Researcher: The binder, a nanobody, covers a largely helical surface of a DUF982 domain-containing protein, where hydrophobic side chains lie among charged ones.

The target sequence is MENGPDKGFQQPVVISLDQGGEPIAVRNTRQATDLLLTQWPARRGPRHRDAVDACLKVLDGHRSTVDARNAFIEAAEEAGILVGESAH

The starting nanobody, numbered sequentially rather than by an antibody scheme, is QVQLVESGGGLVQTGDSLRLSCAASGRTDDILLMGWFRQAPGKERELVAAITSGIGTKYYADFAKGRFTISRDNAKNMLYLRMSSLKPEDTAVYYCAAVSKFDPGSGNDFFDYWGQGTQVTVSS

Where do they meet?

Modeller: Every structure and outcome here is a computed prediction, untested by experiment. In the binder's CDR1, L32 rests against target K57, and L33 against L56. Framework L47 meets target L37, CDR2's Y59 covers target T33, D34 and L37, and CDR3's F110 touches target L37, R49 and V52. Each trial alters the best design so far, the parent.

Researcher: What do Y59F in CDR2 and P104R in CDR3 do?

Modeller: They are predicted to boost binding greatly, and both carry forward. Proline has no steady contact, whereas R104 forms salt bridges with target D50 and D53, despite lying against the like-charged R49. F59 keeps tyrosine's contacts and adds target R30, which binder T57 and K58 now reach too. The charge pairing plausibly helps, but neither change is isolated.

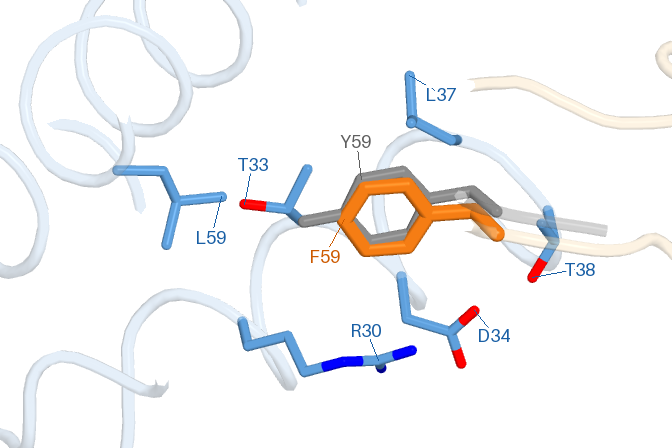
Y59F near target R30, T33, D34 and L37, with the old side chain gray, the new one orange and target residues blue. The close-ups each come from a single predicted structure, whose polar contacts are dashed; the description keeps to bonds found in a majority of the models.

Researcher: And F59Y with F110Y?

Modeller: That ranks far lower, so the parent stays. Y59 loses target R30, and binder K58 loses its backbone hydrogen bond there, though T57 gains a hydrogen bond. Y110 still touches target L37, H48 and V52 but gives up a backbone hydrogen bond to R49. Added hydroxyls may sit poorly in these partly nonpolar surroundings.

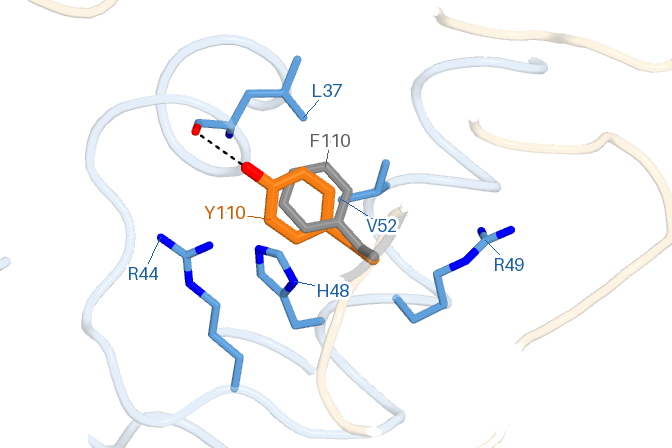
F110Y beside target L37, H48, R49 and V52.

Researcher: What about L32N with F110V?

Modeller: This pair ranks higher and becomes the parent. N32 keeps target L56 but releases K57. V110 leaves target L37 and H48, settling against R49 and V52 with its backbone hydrogen bond intact. Nearby, binder N108 reaches target G45, and D109 gains a backbone hydrogen bond to R49. A smaller residue at 110 may let CDR3 fit more closely, though N32 could contribute.

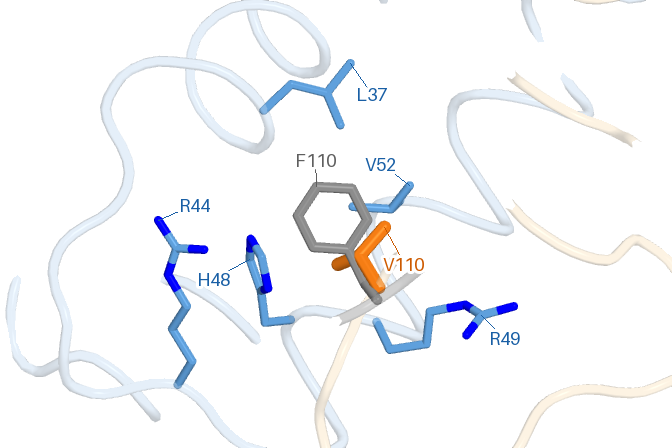
F110V among target L37, H48, R49 and V52.

Researcher: How do D109S and D112E fare in CDR3?

Modeller: They are predicted to diminish binding sharply and are dropped. Target R49 loses both its backbone hydrogen bond with D109 and its salt bridge with D112, while binder R104 loses its bridge to D53. Glutamate keeps the charge yet makes no lasting contact, suggesting that side-chain length matters here.

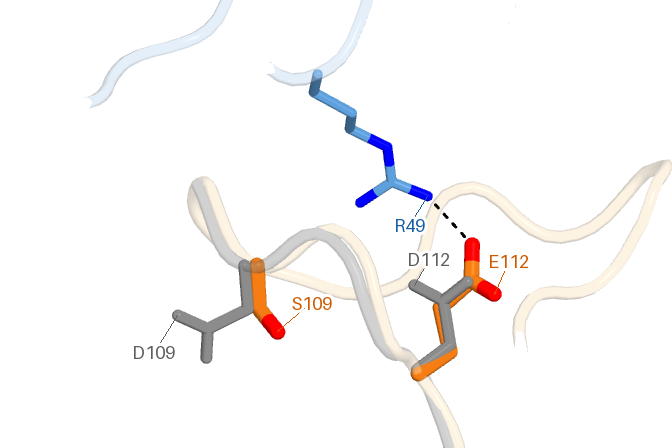
D109S and D112E around target R49.

Researcher: Suppose CDR1 takes N32F and L33F.

Modeller: The design ranks far lower and is set aside. F32 extends from target L56 to K57 and D60, and F33 touches L37 and L56 just as leucine does. The contacts do not explain the fall.

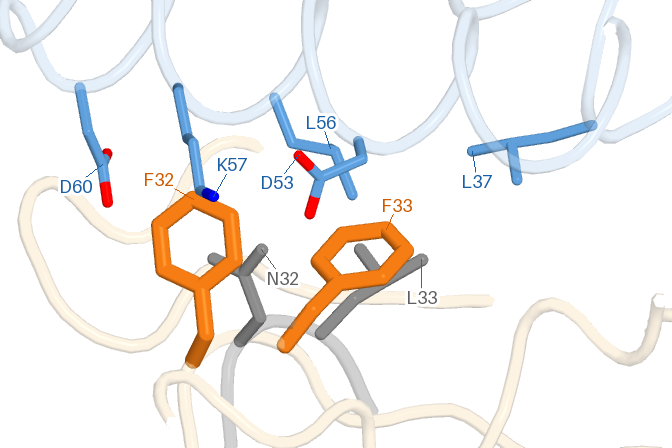
N32F and L33F with target L37, L56, K57 and D60.

Researcher: What comes of R104L and V110A?

Modeller: A far lower rank, leaving the parent in place. Leucine cannot make arginine's salt bridges to target D50 and D53. Alanine keeps target V52 but loses R49, backbone hydrogen bond included. Binder D103 gains a salt bridge to R49 and N108 reaches target R44, apparently without compensating.

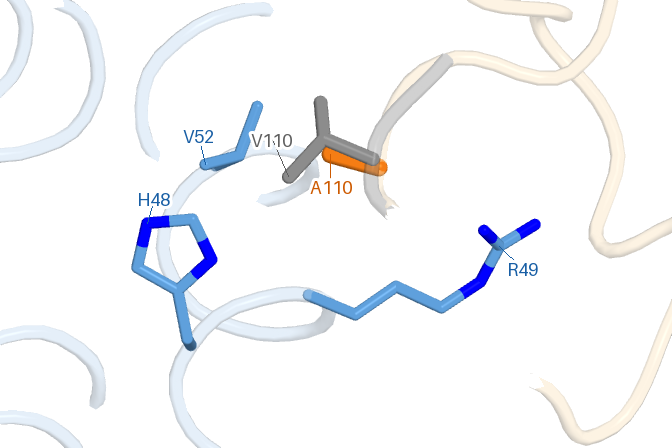
V110A near target H48, R49 and V52.

Researcher: And N108D with D109T?

Modeller: These are predicted to diminish binding greatly, so neither is kept. Position 108 lets go of target G45, 109 loses its backbone hydrogen bond to R49, and R104 loses its bridge to D53. The whole binder shifts, suggesting that this stretch of CDR3 helps set its position.

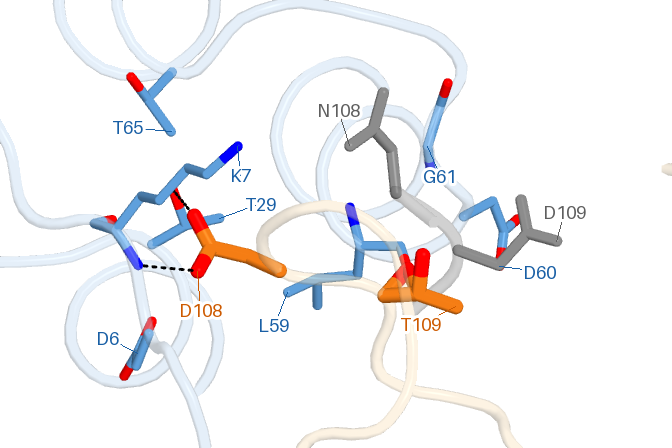
N108D and D109T, with the old binder laid onto the new pose, near target D6, K7, T29, D60 and T65.

Researcher: What happens with L33P and D112F?

Modeller: The parent stands, as this trial ranks far lower. Proline retains target L56 but not L37. Phenylalanine cannot replace D112's salt bridge to target R49, and D109's backbone hydrogen bond goes too. Binder N32 trades target L56 for a hydrogen bond to D60. Lost hydrophobic cover and lost charge pairing could each be responsible.

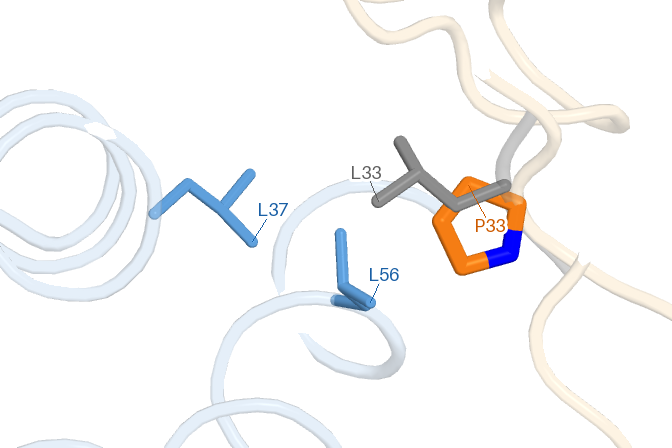
L33P beside target L37 and L56.

Researcher: How about G54R and T57I in CDR2?

Modeller: Together they are predicted to boost binding, giving a new parent. Glycine only grazes target D60, while R54 lies along it, forms a salt bridge and hydrogen-bonds to its backbone. I57 keeps threonine's contact with target R30 and adds the nonpolar P5 and L59, although binder F59 loses R30. Both new side chains seem suited to their neighbours, so the credit cannot be divided.

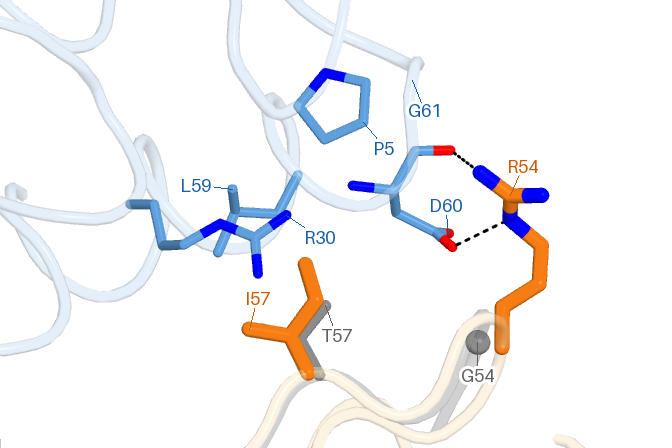
T57I and G54R with target P5, R30, L59 and D60.

Researcher: And L33V with S106E in CDR3?

Modeller: That pair ranks far lower and is discarded. The shorter valine reaches target L56 but no longer L37. Serine's faint contact with target R49 disappears with glutamate, despite the complementary charge. As with proline, losing L37 may matter, but phenylalanine keeps that contact in another low-ranking design, so shape may count as well as reach.

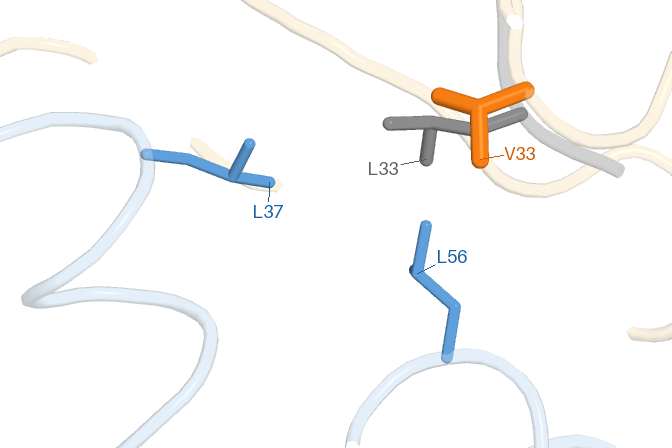
L33V next to target L37 and L56.

Researcher: What do N32Y and, in CDR3, G105S give?

Modeller: Predicted binding is essentially unchanged, and the parent remains. Tyrosine adds target K57 and D60 to asparagine's L56, while serine preserves glycine's backbone hydrogen bond to R49. Broader contact brings no evident gain in this pairing.

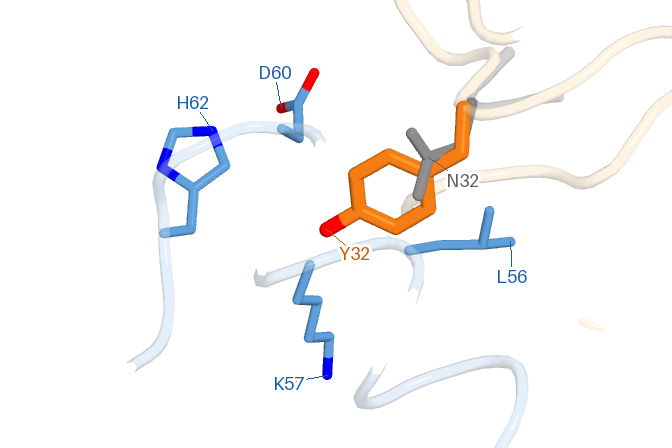
N32Y near target L56, K57, D60 and H62.

Researcher: And N32L with N108P?

Modeller: It ranks about level, so neither carries forward. L32 also spans target L56, K57 and D60. N108 sits against target G45 and P46, whereas proline merely brushes G45 and R49. Both positions may tolerate these changes, or a gain may offset a loss.

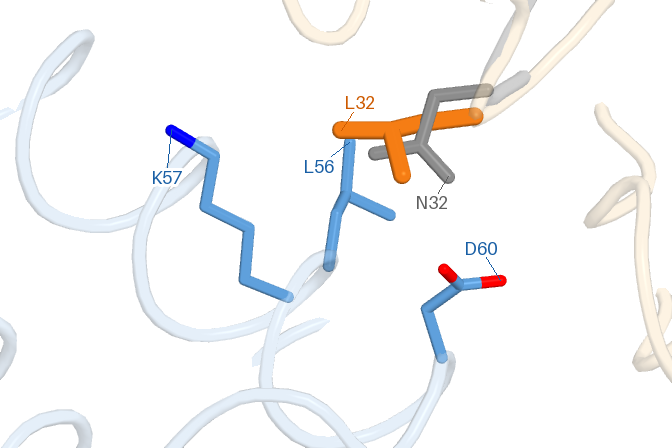
N32L alongside target L56, K57 and D60.

Researcher: What about T52W in CDR2 with N108T?

Modeller: They are predicted to diminish binding substantially and are not adopted. T108 keeps target G45 and P46. Where T52 hardly reaches target L56, tryptophan contacts L56 and D60 and hydrogen-bonds to the latter. Binder F59 regains target R30, but L33 loses L37 and R54 loses its bond to the D60 backbone. The bulky ring may be displacing its neighbours.

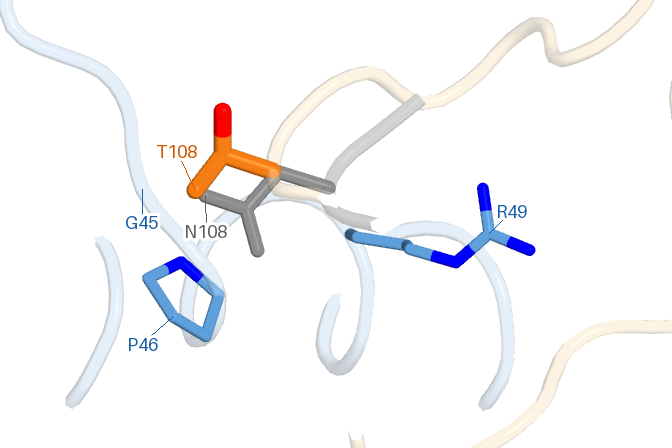
N108T by target G45, P46 and R49.

Researcher: How does R54H with R104Q compare?

Modeller: It ranks lower, so both arginines stay. Histidine still touches target D60, but without the salt bridge or the hydrogen bond to its backbone. Glutamine loses the bridge to target D53 and only skims R49. Relieving the like-charge proximity to R49 seems not to repay those losses.

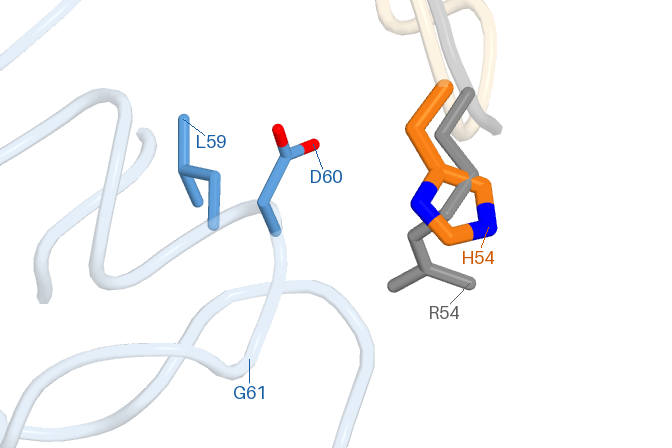
R54H near target L59, D60 and G61.

Researcher: And F59L with G105L?

Modeller: This ranks far lower, and the parent is retained. Phenylalanine's cover of target T33, D34 and L37 gives way to glancing contacts. Binder positions 105 and 107 lose backbone hydrogen bonds to target R49, though S100 and V110 gain them. R104 regains a bridge to target D50, but R54 loses its bridge to D60 and N108 leaves P46. Leucine may be too small at 59, too bulky at 105, or both.

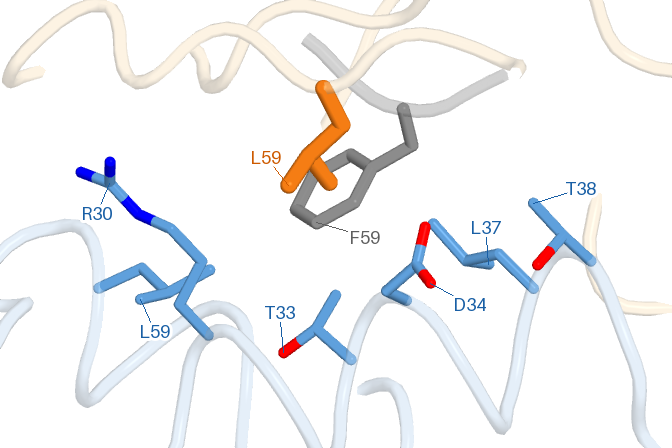
F59L facing target R30, T33, D34 and L37.

Researcher: What do D109V and V110L do?

Modeller: They are predicted to diminish binding and are not kept. V109 preserves the backbone hydrogen bond to target R49. V110 touches only V52 in this parent, and leucine adds contact and a backbone hydrogen bond with R49. Binder N108 loses target P46, but the contacts offer no clear explanation.

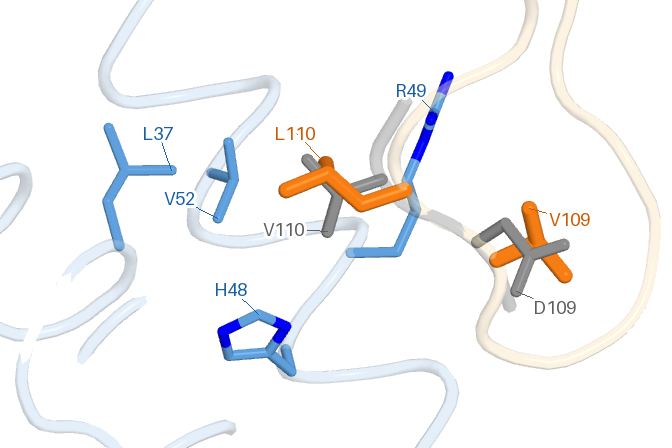
V110L and D109V with target L37, H48, R49 and V52.

Researcher: Which design ranks highest overall?

Modeller: The one carrying L32N, G54R, T57I, Y59F, P104R and F110V. It ranks far higher than the start, and its interface is predicted with confidence.

Its sequence is QVQLVESGGGLVQTGDSLRLSCAASGRTDDINLMGWFRQAPGKERELVAAITSRIGIKFYADFAKGRFTISRDNAKNMLYLRMSSLKPEDTAVYYCAAVSKFDRGSGNDVFDYWGQGTQVTVSS

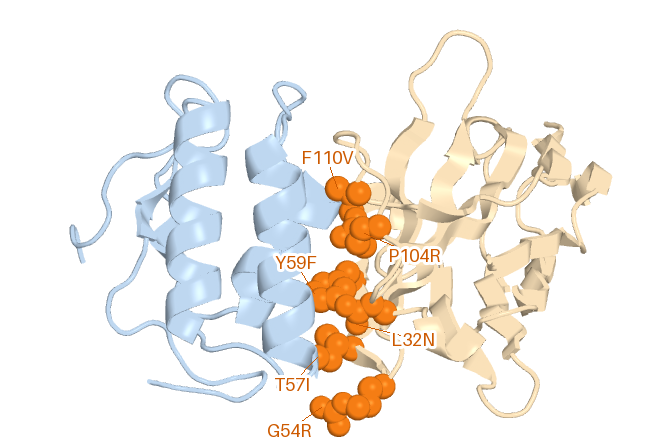
The whole final complex, with the target pale blue, the binder pale orange and side chains that differ from the start as orange spheres.

Researcher: So what does this target want from a binder?

Modeller: Because the changes come in pairs, each position's preference is an inference. The predictions favor arginines at binder 54 and 104, facing target D60 and D53. They also favor a CDR3 that surrounds target R49, with a salt bridge from D112 and backbone hydrogen bonds from G105, G107 and D109.

Around these, they favor hydrophobic side chains of fitting size: leucine at 33 across target L37 and L56, isoleucine at 57 against P5, R30 and L59, phenylalanine at 59 over T33, D34 and L37, and valine at 110 on V52. Binder position 32 looks more permissive.

They disfavor removing either arginine, replacing L33, D109 or D112, and adding large side chains at 52 or 105. Even conservative swaps such as L33V and D112E appear in designs that rank far lower, and touching more of the target does not by itself improve predicted binding.